What is the target? It is UPF0102 protein AVO41_02975 from Piscirickettsiaceae, shown here as a stretch that may be a single domain of the full protein.

Target sequence: MGWFSQRTGQHKERQAARWLKQQGVHIITRNYRCKGGEIDLIGQTQDKILVFFEVKHRQTSDQGHPAEALTPQKQQRLLHAAQRFVQQHPKYQCDPMRFDLLTFLGEQTTPDWWPAAFGGW

Where does the binder sit? The site joins three kinds of surface. Helices offer Q76, L79, H80, Q83, Q87, Q88, P90 and Q93, mostly polar. Strands add I49, M97, R98 and F99, which are mostly greasy. Loops supply K35, C94, D95, P96, A116, G119 and W121.

What is the binder? It is a nanobody, a single antibody domain that reaches its target mainly through three loops, CDR1, CDR2 and CDR3. Residue numbers simply count along each chain as shown.

Starting template: QVKLQESGGGLVQPGGSLRLSCASSVPVSSIDLTGWYRQAPGKQRELVAGILSVGAKEYADSVKGRFTISRDDAKNTVFLQMNSLTTEDTAVYYCNALIRRRGILYKYWGQGTQVTVSS

Modelled complex:
Amino acid sequence: MGWFSQRTGQHKERQAARWLKQQGVHIITRNYRCKGGEIDLIGQTQDKILVFFEVKHRQTSDQGHPAEALTPQKQQRLLHAAQRFVQQHPKYQCDPMRFDLLTFLGEQTTPDWWPAAFGGW
Amino acid sequence: QVKLQESGGGLVQPGGSLRLSCASSVPVSSIDLTGWYRQAPGKQRELVAGILSVGAKEYADSVKGRFTISRDDAKNTVFLQMNSLTTEDTAVYYCNALIRRRGILYKYWGQGTQVTVSS
Repeated sequence: MGWFSQRTGQHKERQAARWLKQQGVHIITRNYRCKGGEIDLIGQTQDKILVFFEVKHRQTSDQGHPAEALTPQKQQRLLHAAQRFVQQHPKYQCDPMRFDLLTFLGEQTTPDWWPAAFGGW
Repeated sequence: QVKLQESGGGLVQPGGSLRLSCASSVPVSSIDLTGWYRQAPGKQRELVAGILSVGAKEYADSVKGRFTISRDDAKNTVFLQMNSLTTEDTAVYYCNALIRRRGILYKYWGQGTQVTVSS
């Protein structure tokens, strides 16, 4: 079960990265991990906003979509990971940041994009 | 316009203490994350301590137990109390604020204050 879930997640993250490139986002890294956090995709928009993406795959639409992202603990972990990334890559030190959600419903091959879905800490 | 002004730097002997202040032109309670960073000569700027709007604090491993970040909402100021200083703490210290506007976290930096630890 976990093995197939991991492969499905990696497939959707690659699909999300390809789709984001078509939208003009420069993908910087995938599956960033640090002590205390992880981020599925990191990219930058053409207007130099550094965006940290979470990618979710859902079988049905009844799962409370962007609201799932709202625990204070999850948001702290994402901010922590984002700050560790920027510390390791100082060229982004002055760039504004955003936390976005990408969702795939069922067998869809294009995600729904929810800009700024996180950030209510 | 968000402005951050650091103060409290200076020359101190090893083992000494300093308190840095970061005065903000906006309410510090509205700042999503305030942080202190430092940059020693020839090194990259590194996070020293941060405080979230909800009060949670984080410290670099190198300063845990010696430095304390705090926030005074009435004074619109964030403080860094630095105790048991060593020569490795010598750096320019910068205040940083992350402020959310329309979902985007913008970064604001002060001009920095020099801390020098030497005998």

How are the answers known? Both the complexes and the binding outcomes are computed from models, not measured, so whether any design really binds is unknown. Each design below changes the template, meaning the best design so far.

Is I104L/L105K/Y106F, three neighboring changes in CDR3, tolerated without loss of affinity?

No, a large loss of affinity is predicted, and the template stays. In the template, I104 packs against the target's I49, P96 and R98, and Y106 against P96. L105 pairs backbone to backbone with M97 and rests on M97, F99 and W121. The changed loop has no reliable modelled position, so its new contacts can't be read. A charged lysine among those greasy residues is a likely problem, but the three changes aren't separated.

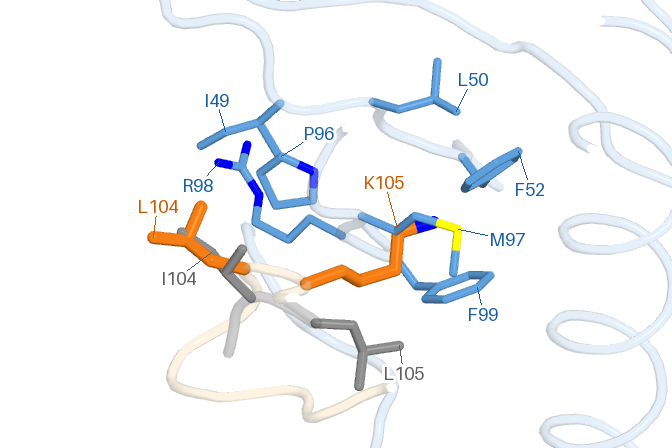
I104L and L105K laid onto the earlier design's pose, near the target's I49, P96, M97, R98 and F99, with old side chains gray, new ones orange and target residues blue. The close-ups each come from a single predicted structure, whose polar contacts are dashed; the discussion ignores those that don't recur across predictions.

Would R100H, also in CDR3, be a gain or a loss for binding to the target?

A loss, and a large one, by prediction; the template is kept. R100 only grazes the target's G119, and H100 can't be placed with confidence. So slight a contact doesn't explain so large a drop.

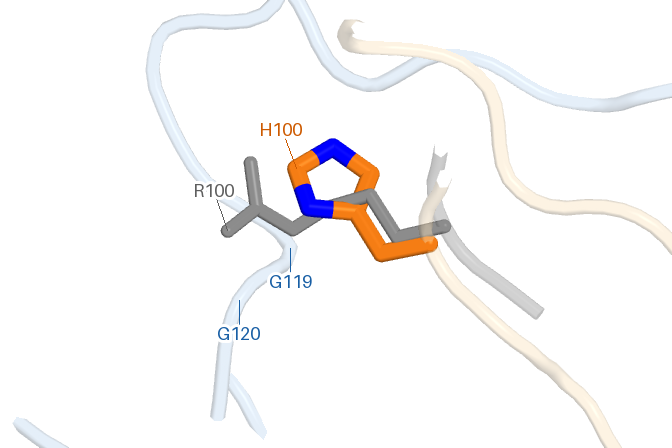
R100H beside the target's G119 and G120.

Good or bad for binding: I99R, one position earlier in CDR3?

Neither good nor bad: predicted affinity is about the same, and the template doesn't change. Neither I99 nor R99 holds a steady contact with the target. With the side chain away from the interface, swapping a greasy residue for a charged one plausibly matters little here.

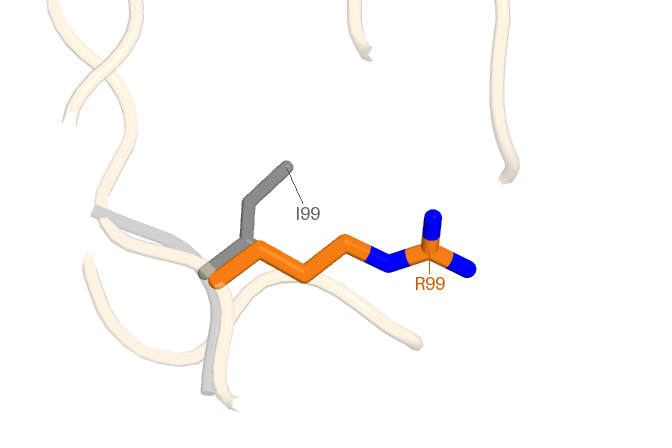
I99R, with no target residue close enough to be drawn.

Is L33Y/E58Y, one change in CDR1 and one in CDR2, tolerated without loss of affinity?

No, some affinity is predicted to be lost, and the template stays. Y33 packs on the target's L79 and Q83, just as L33 does. At the other position, E58 hydrogen-bonds to H80, while Y58 only brushes Q76 and H80. L98 gains packing on M97, which isn't enough to compensate. Losing the acidic partner for H80 may be the cost, though the pair was only tested together.

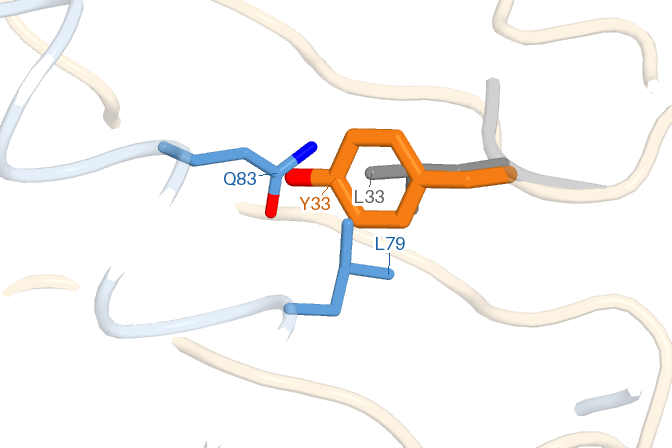
L33Y beside the target's L79 and Q83.

Would D32S/L98F/R100K, with one change in CDR1 and two in CDR3, be a gain or a loss for binding to the target?

A loss, predicted to be large, so the template remains. All three template residues touch the target lightly: D32 at W121, L98 at L79 and M97, R100 at G119. None of the replacements has a trustworthy modelled position. Serine removes the negative charge of D32, which could hurt, but nothing here singles out one change.

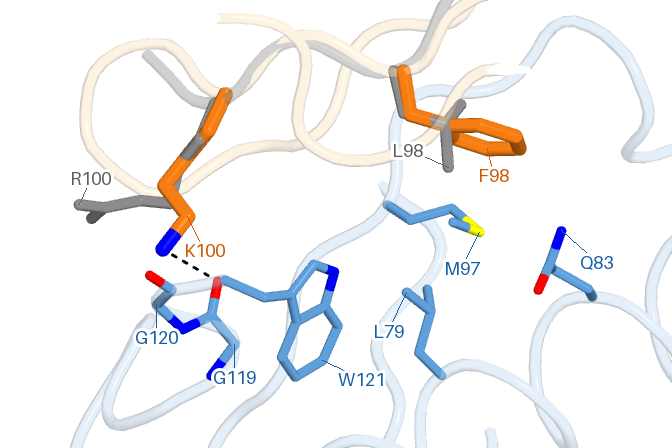
L98F and R100K near the target's L79, Q83, M97, G119 and W121.

Good or bad for binding: R100I/R102D, both in CDR3?

Bad, with a large predicted drop, and the template is retained. R100 skims G119 and R102 has no steady contact. The model finds no dependable position for I100 or D102, so the contacts don't show why the pair fails, or which change is responsible.

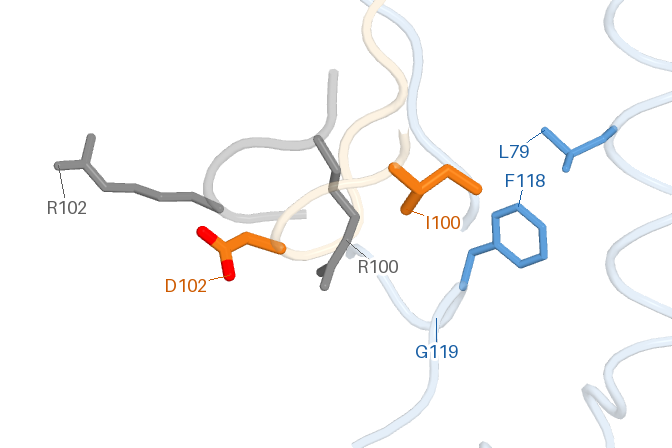
R100I and R102D near the target's L79, F118 and G119.

Is R100K, made alone, tolerated without loss of affinity?

Yes, it is tolerated, with predicted affinity about unchanged; the template still stands. K100 forms a hydrogen bond to the backbone of G119, where R100 had only a glancing touch. Lysine keeps arginine's positive charge, which may be why the swap is so mild. It also suggests that K100 wasn't the sole cause of the earlier failure with D32S and L98F.

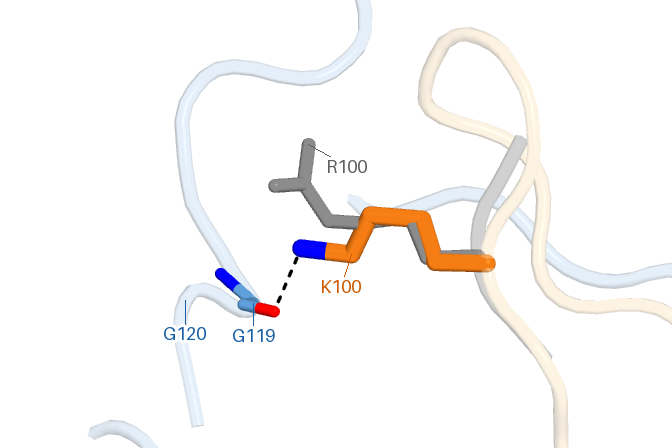
R100K beside the target's G119 and G120.

Would R100L/L105A, again in CDR3, be a gain or a loss for binding to the target?

A loss, large by prediction, and the template is unchanged. L105 brings its backbone pairing with M97 and its packing on M97, F99 and W121, while R100 adds little. The variant's loop isn't placed reliably. Alanine has much less greasy surface than leucine to offer those residues, a likely weakness, although R100L may contribute.

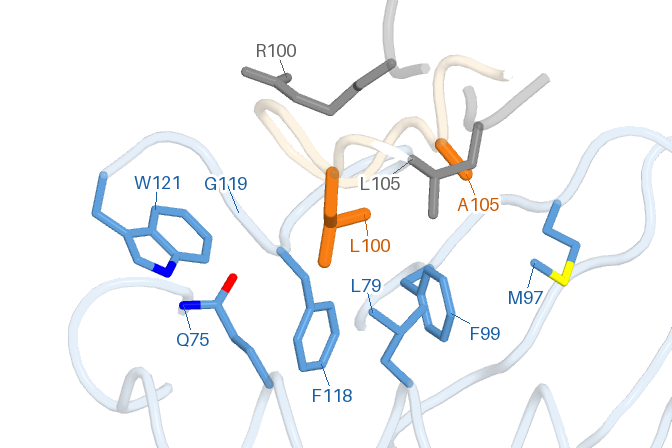
R100L and L105A near the target's L79, M97, F99, G119 and W121.

Good or bad for binding: L33K/R101E, one change in CDR1 and one in CDR3?

Good: predicted affinity improves, and both changes are carried into the template. L33 packs on L79 and Q83; K33 gives up L79 but packs on Q83 and hydrogen-bonds to it. Position 101 has no steady contact before or after. L98 also gains packing on M97. A lysine plausibly suits polar Q83 better than a leucine does, but R101E's share is unknown.

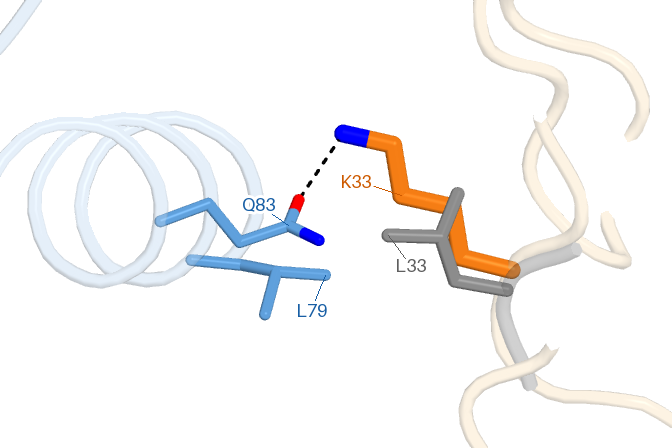
L33K beside the target's L79 and Q83.

Is D32N, in CDR1, tolerated without loss of affinity?

No, a large loss of affinity is predicted, and the template stays. In the current template D32 hydrogen-bonds to the target's W121. N32 has no confident position. Asparagine is nearly the same size and still polar, so the missing negative charge is the likeliest difference, in line with the failed design that carried D32S.

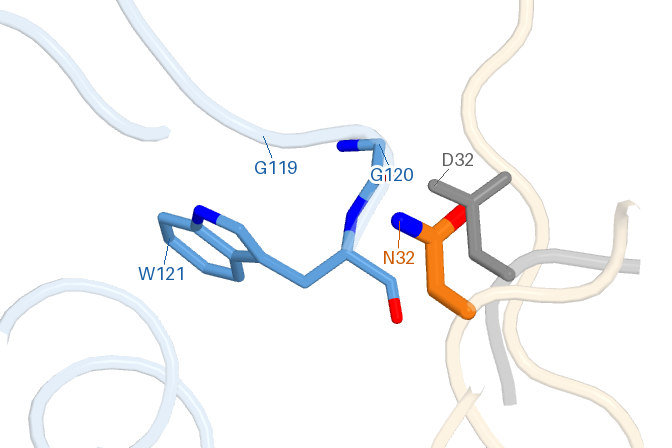
D32N near the target's G119, G120 and W121.

Would R100I/R102S/K107P, three changes in CDR3, be a gain or a loss for binding to the target?

A gain, by prediction, and all three changes join the template. R100 hydrogen-bonds to the backbone of G119 and packs on it; I100 packs on G119 and W121 instead. K107 trades hydrogen bonds to the backbone of Y92, Q93 and D95, plus packing on M97, for P107's packing on C94 and D95. W109 gains a hydrogen bond to the backbone of Q93. In exchange, L52 and V54 lose W121, and I104 loses I49. Position 102 stays out of contact. Greasy isoleucine may suit W121, but the credit can't be divided.

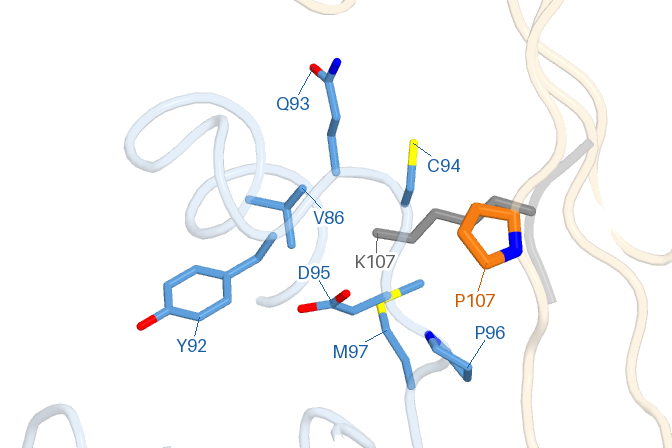
K107P near the target's Y92, Q93, C94, D95, P96 and M97.

Good or bad for binding: E58Q/L98Y/G103D, one change in CDR2 and two in CDR3?

Bad, with a large predicted loss, so the template holds. E58's hydrogen bond to H80 becomes one from Q58 to Q83. Y98 keeps L98's packing on M97 but not on Q83. G103, which lightly touches M97, R98 and A116, becomes D103, packed on A116. I104 regains I49 and L105 gains W121, yet K33 and Y37 both lose their hydrogen bonds to Q83, and I100 loses W121. The broken Q83 network probably hurts, whichever change causes it.

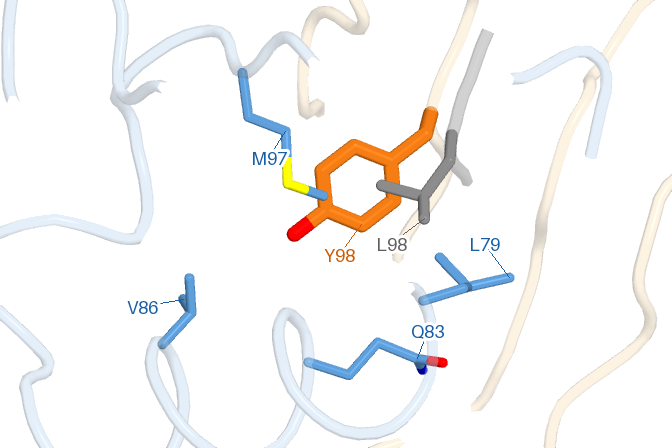
L98Y near the target's L79, Q83, V86 and M97.

Is E58D/G103L, in CDR2 and CDR3, tolerated without loss of affinity?

No, the predicted loss is large, and the template stays. D58 has no steady contact, so the hydrogen bond to H80 disappears. L103 packs on A116, and I100 adds G120. Aspartate has the same charge as glutamate on a shorter side chain, which may explain the lost contact; the bulk added at G103 is a second suspect.

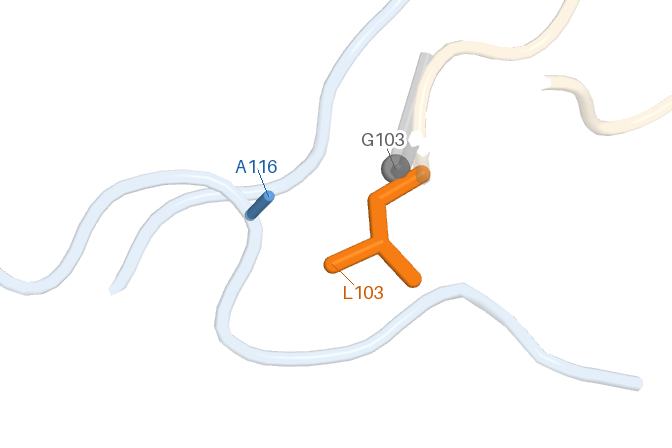
G103L beside the target's A116.

Would L52I/G103A/I104Q, one change in CDR2 and two in CDR3, be a gain or a loss for binding to the target?

A loss, again predicted to be large; the template is kept. L52 packs on Q76, G103 touches M97, R98 and A116 lightly, and I104 packs on P96 and R98. None of the new residues is confidently placed. Putting polar glutamine where isoleucine meets P96 is a plausible fault, but not an isolated one.

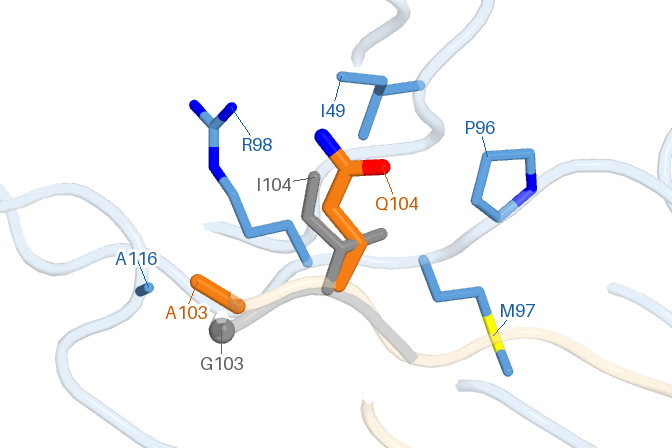
G103A and I104Q near the target's I49, P96, M97, R98 and A116.

Good or bad for binding: I99R, tried again now that the template has changed?

Good this time: affinity is predicted to improve, and R99 is carried forward. It still has no steady contact with the target, though L105 now packs on W121 as well. The contacts don't settle why the same change was neutral before, so its benefit seems to depend on the surrounding loop.

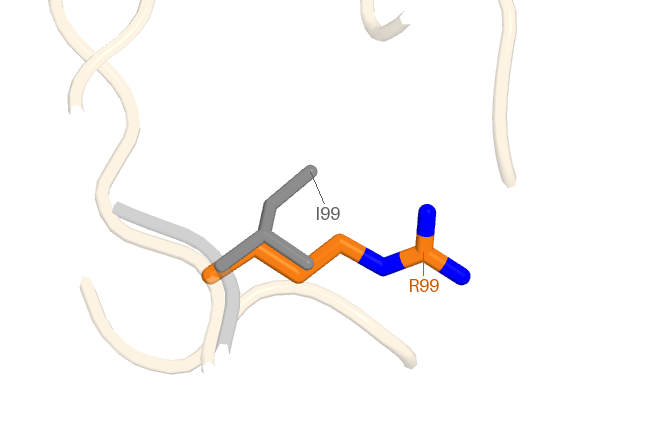
I99R in the newer template, with no target residue close enough to be drawn.

Is L105F/Y106W/P107K, three adjacent changes in CDR3, tolerated without loss of affinity?

No, a large loss is predicted, and the template stays. F105 keeps the backbone pairing with M97 and packs on L79, M97, F99 and G119, but not W121. W106 still packs on P96. K107 exchanges packing on C94 for hydrogen bonds to the backbone of Y92 and D95, and R45 gains one to Q93. Meanwhile K33 loses its packing on Q83, L52 its packing on Q76, and E58 its bond to H80. The larger aromatic residues may disturb the fit elsewhere, despite good local contacts.

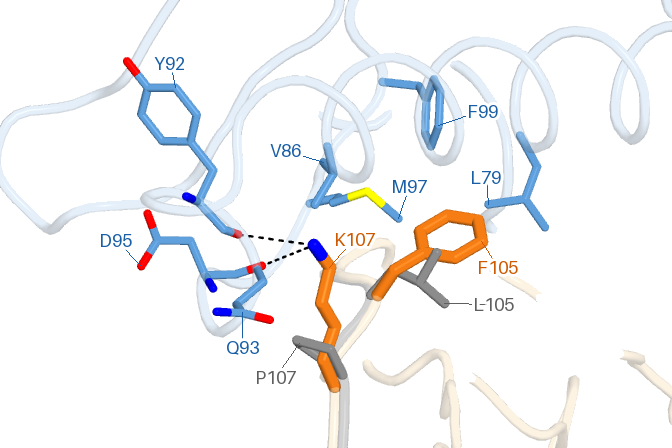
L105F and P107K near the target's L79, Y92, Q93, D95, M97 and F99.

Would N96L, at the start of CDR3, be a gain or a loss for binding to the target?

A loss, by prediction, and the template stands. Both N96 and L96 barely reach Q83, but E58 loses its hydrogen bond to H80. A greasy leucine is probably a poorer neighbor for polar Q83 than asparagine.

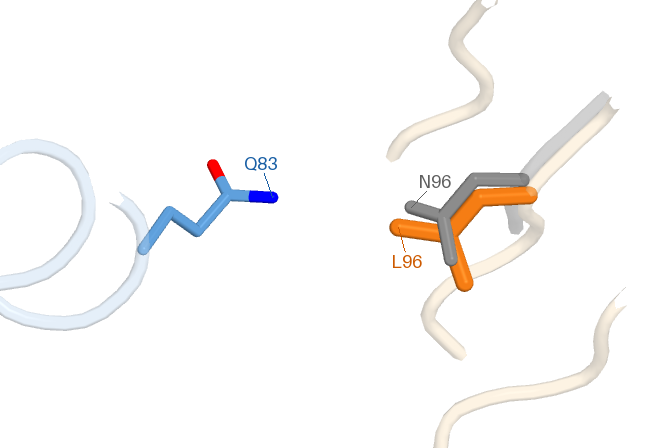
N96L beside the target's Q83.

Which design is the overall best? It is the template carrying L33K, I99R, R100I, R101E, R102S and K107P, predicted to bind far better than the start, with a confidently modelled interface.

Final design: QVKLQESGGGLVQPGGSLRLSCASSVPVSSIDKTGWYRQAPGKQRELVAGILSVGAKEYADSVKGRFTISRDDAKNTVFLQMNSLTTEDTAVYYCNALRIESGILYPYWGQGTQVTVSS

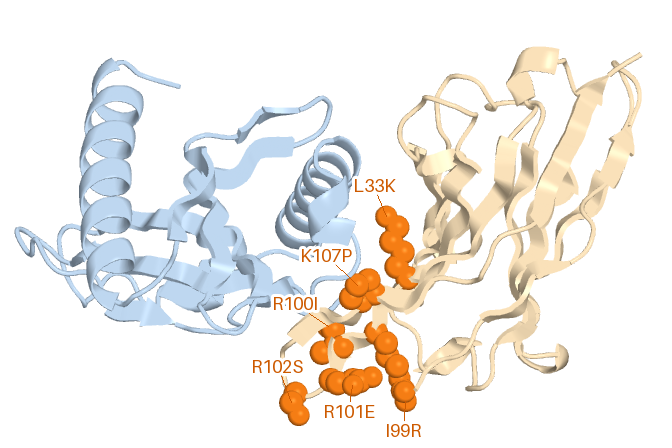
The whole final complex, with the target pale blue, the binder pale orange and the side chains that differ from the start as orange spheres.

What does this target want from a binder? The predictions favor a greasy CDR3 center: L105 on M97 and W121, paired with M97 through its backbone, and I104 on P96 and R98. Lysine, alanine and phenylalanine at 105, and leucine and glutamine at 104, all appear in failed designs, though always alongside other changes. Y106 on P96 also looks worth keeping, with the same doubt.

Around that center, polar partners suit the helices. K33 and Y37 hydrogen-bond to Q83, and E58 does so to H80; tyrosine, glutamine and aspartate at 58 all came in losing groups. The framework helps too, with D61 forming a salt bridge to K35. D32 is best left alone, since even asparagine costs much predicted affinity, and N96 is better than leucine.

At the edges, I100 on G119 and W121 and P107 on C94 and D95 belong to a successful group, not to proven single gains. Position 100 also accepts lysine in the starting template, but not histidine. G103 is best kept small: alanine, aspartate and leucine there all came with large predicted losses, never in isolation. The broader lesson is to avoid judging a change by its own new contacts alone, because several designs gain some locally and are still predicted to bind worse.